The target is a bacterial BolA family transcriptional regulator.

Target sequence: MLNHEVKQRIESGIQGAECLVSEFSGGNDHYSVVVIADAFDGQAALKRHRMIMELFQNEMNTGEVHALTIKTFTRQQWENEKQKMAAKPF

Starting nanobody, numbered sequentially along its chain: DVQLVESGGGLVQPGGSLRLSCAASGFTSSLDIMGWFRQAPGKEREFIGAIFRLFDAPYYAISERGRFTISRDNSKNTLYLQMNSLRPEDTAVYYCAASSVIIDKMYKAESYDYWGQGTLVTVSS

A model of the two together, with the target as the first chain:
């Protein structure tokens, strides 16, 4: 899948989500995604992961998506994470 | 702005090991990713791997077979490349690269805003 297709699938499948997508293999099949949505509020990490993985069931079965590394945040969690990163060296 | 300085390159025998360092200076709190590339004579730059700060784990090129390990030291703004079981084919200039944005394609050199000058690694047969 192209990065914008991965982004669009997630942002359409999870209400109010913002998604940042990075490809790392060069084969259009390995992605890291950051997903920011208040729909994750009150959800355990395993359930948040499943909500995203379900959007790609067909592509994972066919191998079109080979690996998907996922980080999820509510908007407050994302703001907190950005502040933590801005306050520290790399 | 950010400056990157590689060190640790040199001459090593086949089967040997070498540890490269990339010291980052300047406004490094803005960086989201740091990575390693190499360029052998007559070849294009080749992605080795990167650390995306948010995931705090290295991502490697698919061609990488576990001889190289990327790590970082948060307290020193330093990225490392541990290279083991070196071969003559590993002879190249090794470059450190960084970006202050979440990049689209980690393996593309064009995605990185900051570059070091490179450090030469020579593996003699």
């Amino acid at each position: 899948m192209l990065n914008h297709e991965v982004k669009q699938r997630i942002e359409s499948g999870i209400q109010g989500a913002e998604c940042l997508v990075s490809e790392f293999s060069g084969g259009n099949d390995h992605y890291s995604v950051v997903v920011i949505a208040d729909a994750f509020d009150g959800q355990a990490a395993l359930k948040r992961h499943r909500m995203i993985m379900e959007l790609f069931q067909n592509e994972m079965n066919t191998g079109e998506v080979h690996a998907l590394t996922i980080k999820t945040f509510t908007r407050q969690q994302w703001e907190n994470e950005k502040q933590k990163m801005a306050a520290k060296p790399f | 702005d950010v400056q990157l300085v590689e060190s640790g390159g040199g001459l090593v025998q086949p089967g040997g090991s070498l540890r490269l360092s990339c010291a980052a200076s300047g406004f490094t709190s803005s960086l989201d990713i740091m990575g390693w590339f190499r360029q052998a004579p007559g070849k294009e730059r080749e992605f080795i791997g990167a650390i995306f700060r948010l995931f705090d784990a290295p991502y490697y090129a698919i061609s990488e077979r576990g001889r190289f390990t990327i790590s970082r030291d948060n307290s020193k703004n330093t990225l490392y490349l541990q290279m083991n079981s070196l071969r003559p084919e590993d002879t190249a200039v090794y470059y450190c690269a960084a970006s202050s944005v979440i990049i689209d394609k980690m393996y593309k050199a064009e995605s990185y805003d900051y570059w070091g000058q490179g450090t030469l690694v020579t593996v003699s047969s």

None of these binders was made or tested, so every structure and binding effect here is a computed prediction.

If I introduce L54D+F55H, does predicted binding go down? Yes, it drops sharply. In the nanobody's CDR2 loop, L54 rests against the target's V34, F73, W78, E81 and M85, while F55 covers its S32, V34, T69, I70 and K71. The mutant cannot be placed reliably on the target. A charged aspartate and a polar histidine probably suit this largely greasy patch poorly.

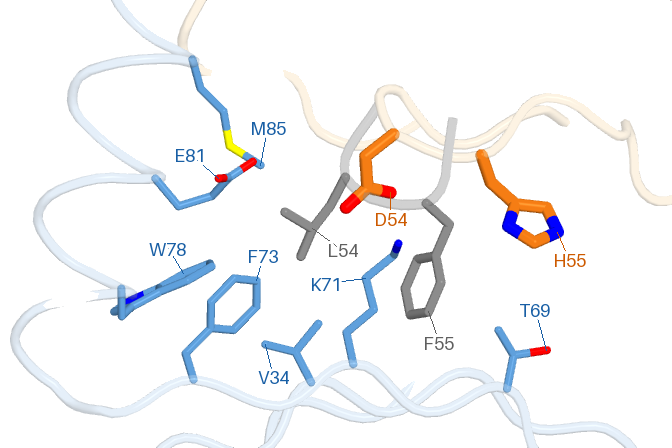
L54D+F55H near target V34, K71 and W78, with old side chains gray, new ones orange and target residues blue. Throughout, dashed lines are the polar contacts of just the one model drawn; the text follows the consensus of the predictions, so the two can differ.

In which direction does L54M+Y59L push modelled binding? Downward. Methionine keeps position 54 hydrophobic but is longer and more flexible. Also in CDR2, Y59 touches target F24 and hydrogen-bonds to target S32, a bond leucine's side chain cannot make. The new binding mode is uncertain, and either mutation could be responsible.

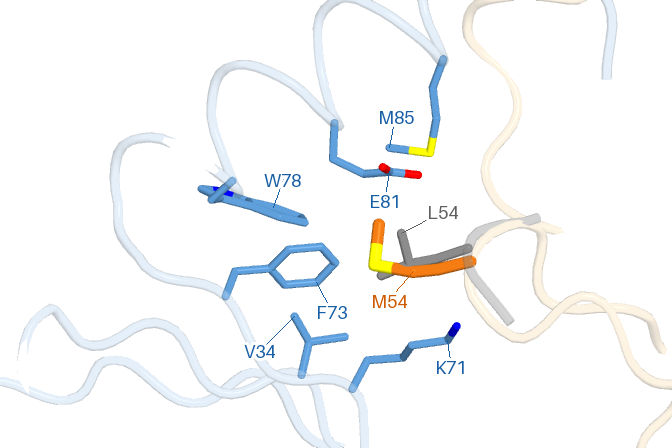
L54M among target V34, F73, W78 and M85.

I51E+R53Q: keep or toss? Toss; predicted binding worsens. CDR2's R53 lies against target M85 and F90 and hydrogen-bonds to the M85 backbone. The shorter glutamine keeps only the M85 packing. I51 just grazes target F90, and glutamate there finds no steady partner. Framework N77 picks up contact with F90, apparently too little to compensate.

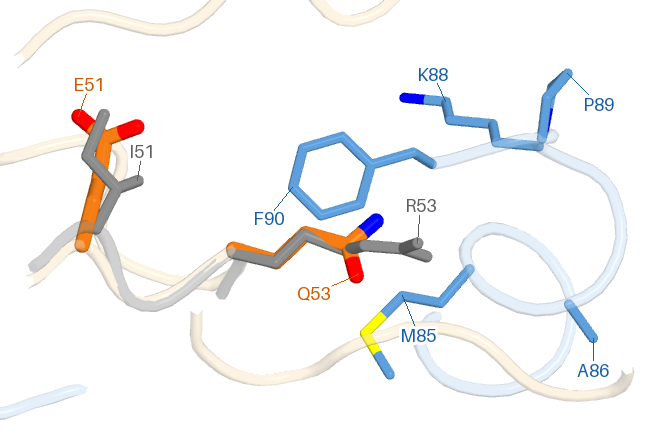
I51E+R53Q beside target M85, P89 and F90.

Should I expect S29F+Y107P to leave binding intact, or change it? The prediction is a change for the worse. S29 in CDR1 hydrogen-bonds to the backbone of target A86. Y107 in CDR3 bonds to target E23 and lies along E23, F24 and G26. Both hydroxyls disappear, and proline may also distort the loop, though no dependable structure emerges to confirm it.

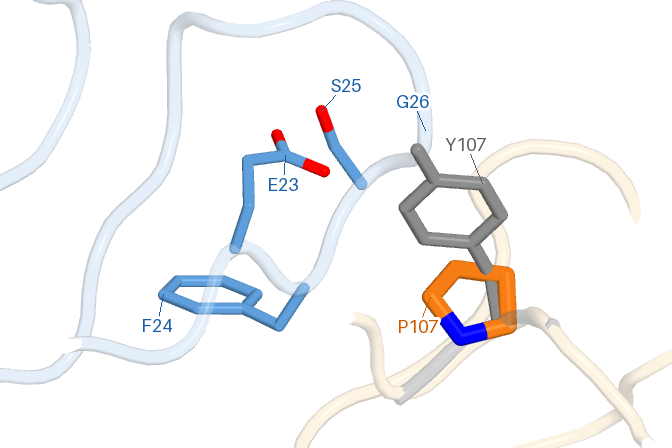
Y107P beside target E23, F24 and G26.

How does M34L+I102M+D104F+Y107K change computed affinity? It lowers it greatly. Originally, CDR1's M34 touches target F90 and CDR3's I102 touches target L20, while D104 hydrogen-bonds to target N3 and pairs its backbone with target E23. With these and Y107 all replaced, the mutant has no convincing placement, and I cannot single out a cause.

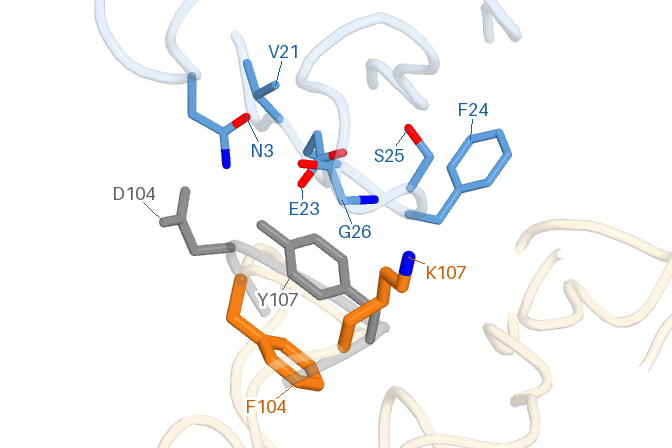
D104F+Y107K near target N3, E23 and F24.

If I introduce S29V+I33Y+L54Y+M106N, does predicted binding go down? Yes, steeply, and the pose becomes uncertain. Valine removes the hydroxyl near target A86, and CDR1's I33, which only skims target F90, gains bulk. Tyrosine may crowd the patch that holds L54, and asparagine may be a poor substitute for CDR3's M106 against target F24.

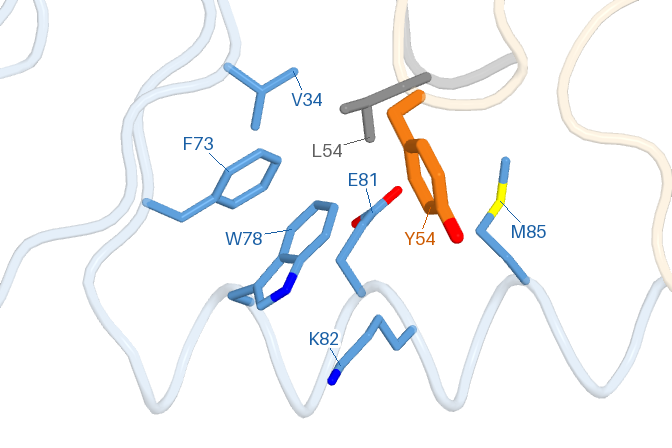
L54Y among target V34, F73, W78 and M85.

In which direction does I103L+Y107R push modelled binding? Far downward. CDR3's I103 hydrogen-bonds to target S22 through its backbone, which leucine could also do. Arginine puts a long, positive side chain where a ring lay along target E23, F24 and G26. That looks like the bigger disturbance, but there is no trustworthy complex to check.

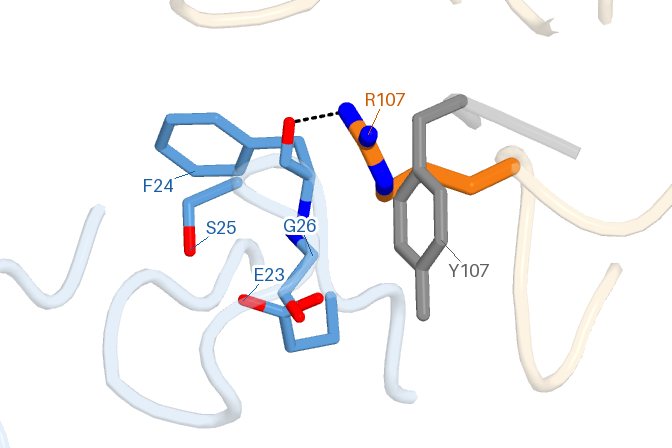
Y107R beside target E23, F24 and G26.

T28L+D104H: keep or toss? Toss; predicted binding is much worse, with no clear pose. T28 in CDR1 only brushes target P89 and F90, whereas D104 is closely engaged with target N3 and E23. Swapping that acid for a ring is the likelier problem, although this pair cannot prove it.

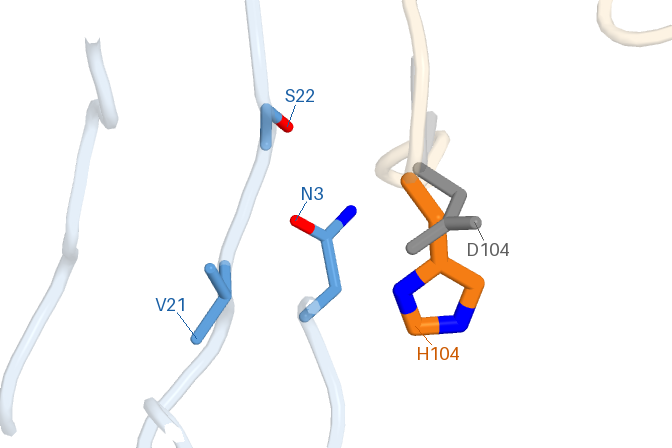
D104H near target N3, V21 and S22.

Should I expect M34W+K105Y to leave binding intact, or change it? Expect a change for the better, making this the working design. Tryptophan keeps position 34 against target F90, and the binder's I51 now packs there too. In CDR3, K105 hardly reaches target N3 and E23, but tyrosine settles against both. The broad rings plausibly fill space better, outweighing the loss of I102's contact with target L20 and of hydrogen bonds from the D104 and Y107 side chains.

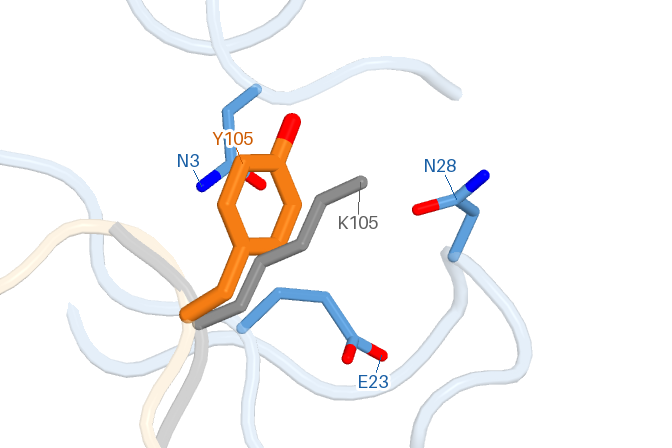
K105Y beside target N3, E23 and N28.

How does I103L+Y107N change computed affinity? It raises it, and both mutations carry forward. L103 preserves the backbone bond to target S22. N107 only skims the target loop that tyrosine lay against, while the binder's R53 gains contact with target K88. These contacts do not readily explain the gain. Leucine is evidently acceptable at 103, which casts suspicion on the earlier Y107R, though the background has since changed.

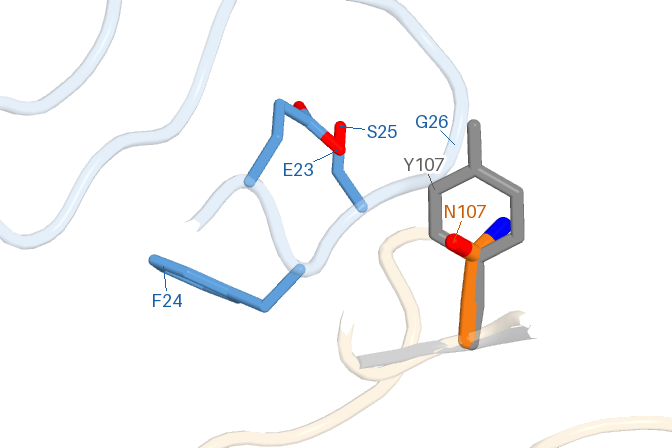
Y107N beside target E23, F24, S25 and G26.

If I introduce W34M+D104L, does predicted binding go down? Yes, a long way. L104 retains the backbone bonds to target N3 and E23, and M34 still touches target F90, but the binder's I51 loses F90 and its R53 loses target K88. A looser fit around F90, the missing acid at 104, or both could account for the drop.

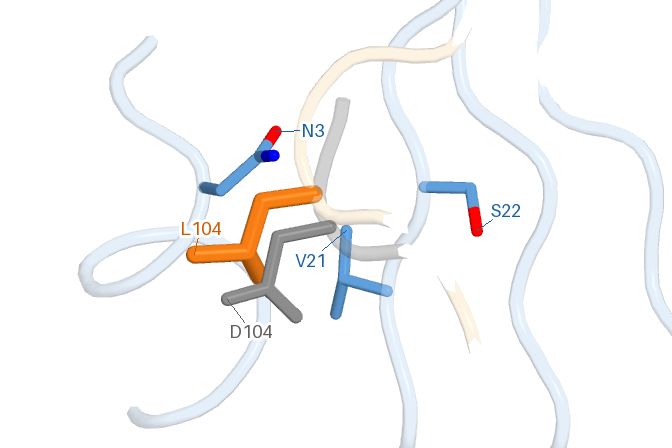
D104L near target N3, V21 and S22.

In which direction does F55Y+L103D push modelled binding? Sharply downward, leaving no reliable pose. F55 lies across the target strands bearing S32, V34 and T69 to K71, where an added hydroxyl may not fit. Aspartate at 103 brings a charge beside the backbone bond to target S22, which could also be costly.

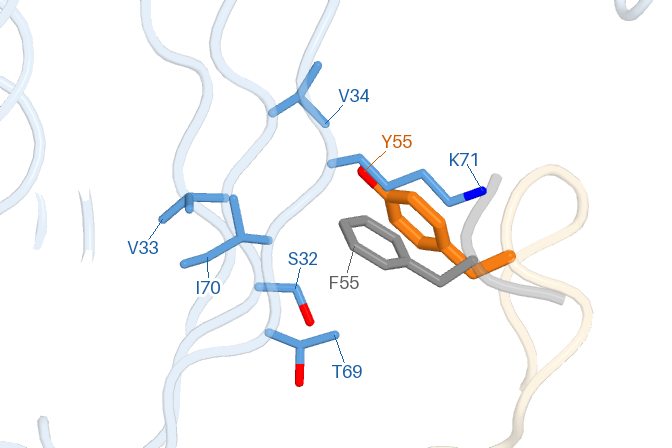
F55Y, laid onto the earlier design's pose, near target S32, V34, T69 and K71.

L103G+M106G: keep or toss? Toss; predicted binding falls heavily. The backbone bonds to target S22 and E23 survive. M106's packing against target F24 goes, although the binder's I33, F47 and F52 now meet that ring. Two glycines may leave CDR3 too flexible, making it more costly to hold in its bound shape.

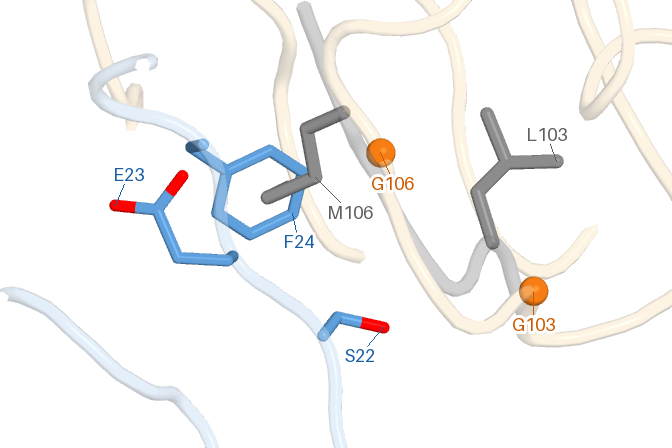
L103G+M106G along target S22, E23 and F24.

Should I expect L31W+Y105D to leave binding intact, or change it? Expect it to get much worse. CDR1's L31 touches target F90 and pairs its backbone with target P89, and tryptophan may be too large there. Aspartate removes Y105's ring from target N3 and E23 and could repel the latter. With the mutant's placement unresolved, both remain guesses.

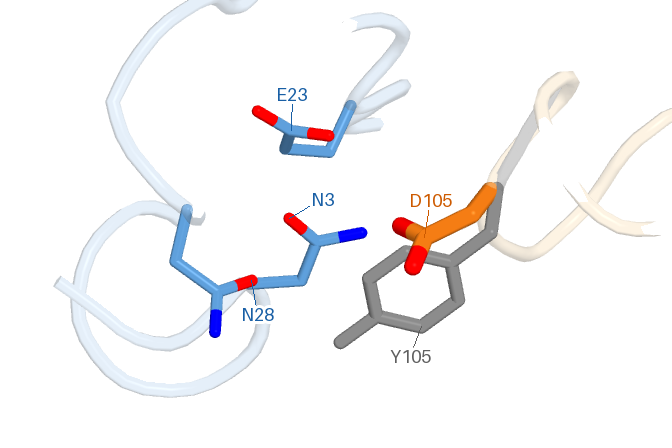
Y105D, laid onto the earlier design's pose, near target N3, E23 and N28.

How does D32L+I33L change computed affinity? It raises it, giving a new working design. In CDR1, D32 scarcely touches target M85, whereas leucine packs against it, plausibly a better match for a greasy methionine. Position 33 stays marginal. The binder's T28 and R53 gain hydrogen bonds to the backbones of target F90 and P89, respectively, while its F27, S30 and L31 give up contacts with P89.

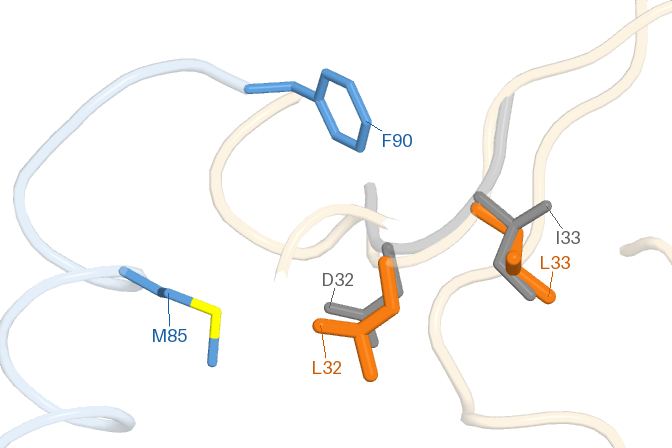
D32L+I33L near target M85 and F90.

If I introduce L33I+Y59V+D104E+M106G, does predicted binding go down? No, it goes up, and all four join the working design. E104 keeps the negative charge and backbone bonds and adds packing against target N3. V59 gives up target S32 and T69 but stays on F24. G106 loses its packing on target S22 and F24 while still pairing with E23.

Meanwhile, the binder's restored I33, along with F47 and F52, closes around F24, and framework I62 forms a backbone bond with target S25. The same gathering around F24 appears in L103G+M106G, so removing methionine may make room for it. Given those opposite outcomes, that rearrangement alone does not guarantee a gain.

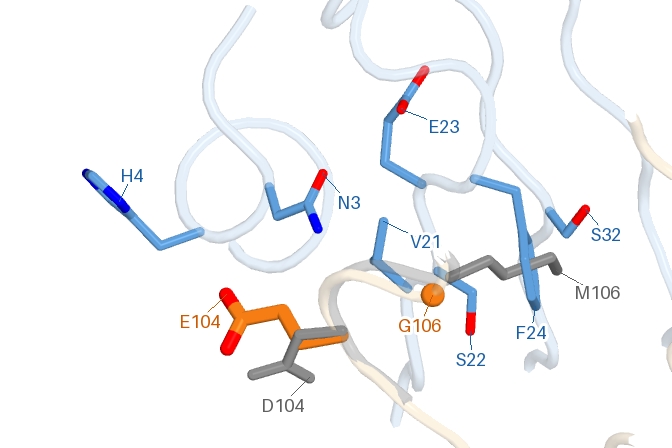
D104E+M106G near target N3, S22, E23 and F24.

In which direction does I51P+L54I push modelled binding? Strongly downward. P51 still touches target F90, and I54 trades target E81 for V34, K71 and F73, so the local contacts do not explain the loss. Proline and a beta-branched isoleucine may strain CDR2. The binder's I62 also loses its bond to target S25.

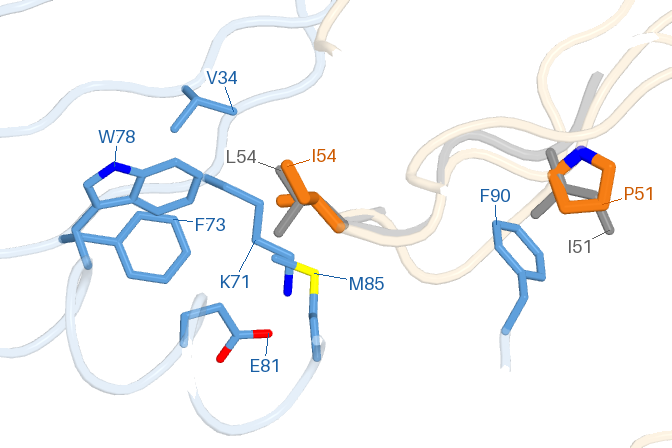
I51P+L54I among target V34, F73, W78, M85 and F90.

R53G+L54R+L103M+Y105N: keep or toss? Toss; predicted binding is far weaker, and no credible pose remains. Glycine deletes the side chain that bonds to the backbone of target M85, K88 and P89. Arginine brings charge to the patch around target W78, and asparagine removes the ring beside target N3 and E23. Any of these could hurt, masking whatever L103M does.

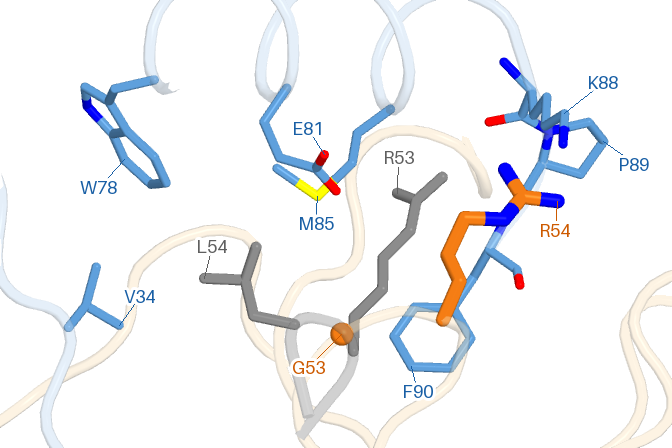
R53G+L54R, laid onto the earlier design's pose, near target W78, M85, P89 and F90.

Should I expect S29Y+Y112L to leave binding intact, or change it? The prediction is a large change for the worse. Y29 extends its reach from target A86 through P89, and CDR3's L112 packs on target F24, which tyrosine only grazed. However, the binder's V59 loses F24 and its I62 loses target S25. The added contacts may come at the price of shifting the nanobody out of a better fit.

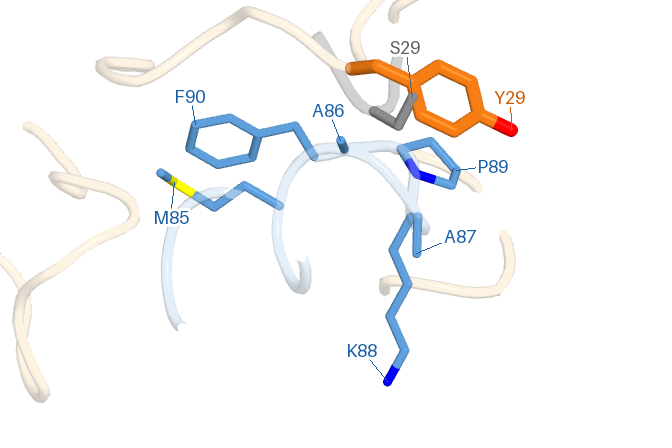
S29Y beside target A86, A87, K88 and P89.

The best design overall carries D32L+M34W+Y59V+I103L+D104E+K105Y+M106G+Y107N. It is predicted to bind far better than the starting nanobody, with a confidently modelled interface.

Final sequence: DVQLVESGGGLVQPGGSLRLSCAASGFTSSLLIWGWFRQAPGKEREFIGAIFRLFDAPVYAISERGRFTISRDNSKNTLYLQMNSLRPEDTAVYYCAASSVILEYGNKAESYDYWGQGTLVTVSS

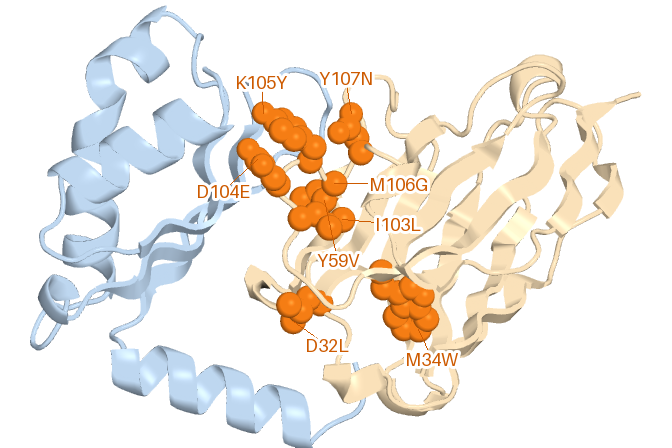
The final complex, with the target pale blue, the binder pale orange and side chains that differ from the start as orange spheres.

So what does this target want? The predictions favor hydrophobic packing around its two loop phenylalanines. Target F90 sits among the binder's L31, W34, I51, R53 and R72, while target F24 meets I33, F47, F52 and V59. CDR2 does best with arginine at 53 to bond to the target's backbone, leucine at 54 against target W78 and M85, and phenylalanine at 55 across the target's strands. Leucine at 32 adds a greasy partner for M85.

In CDR3, the predictions favor backbone hydrogen bonds from positions 103, 104 and 106 to target S22, N3 and E23. The preferred side chains are aliphatic at 103, acidic at 104 and aromatic at 105, with glycine at 106 and asparagine at 107 working in this combination. Because mutations always arrive in groups, these individual preferences are inferences.

The changes to avoid are those that accompany predicted losses: replacing the binder's R53, L54 or F55, enlarging position 29, removing the acid at 104, putting proline or a positive charge at 107, or placing glycine at both 103 and 106. Extra contacts alone are no assurance of better predicted binding, so check what each one displaces.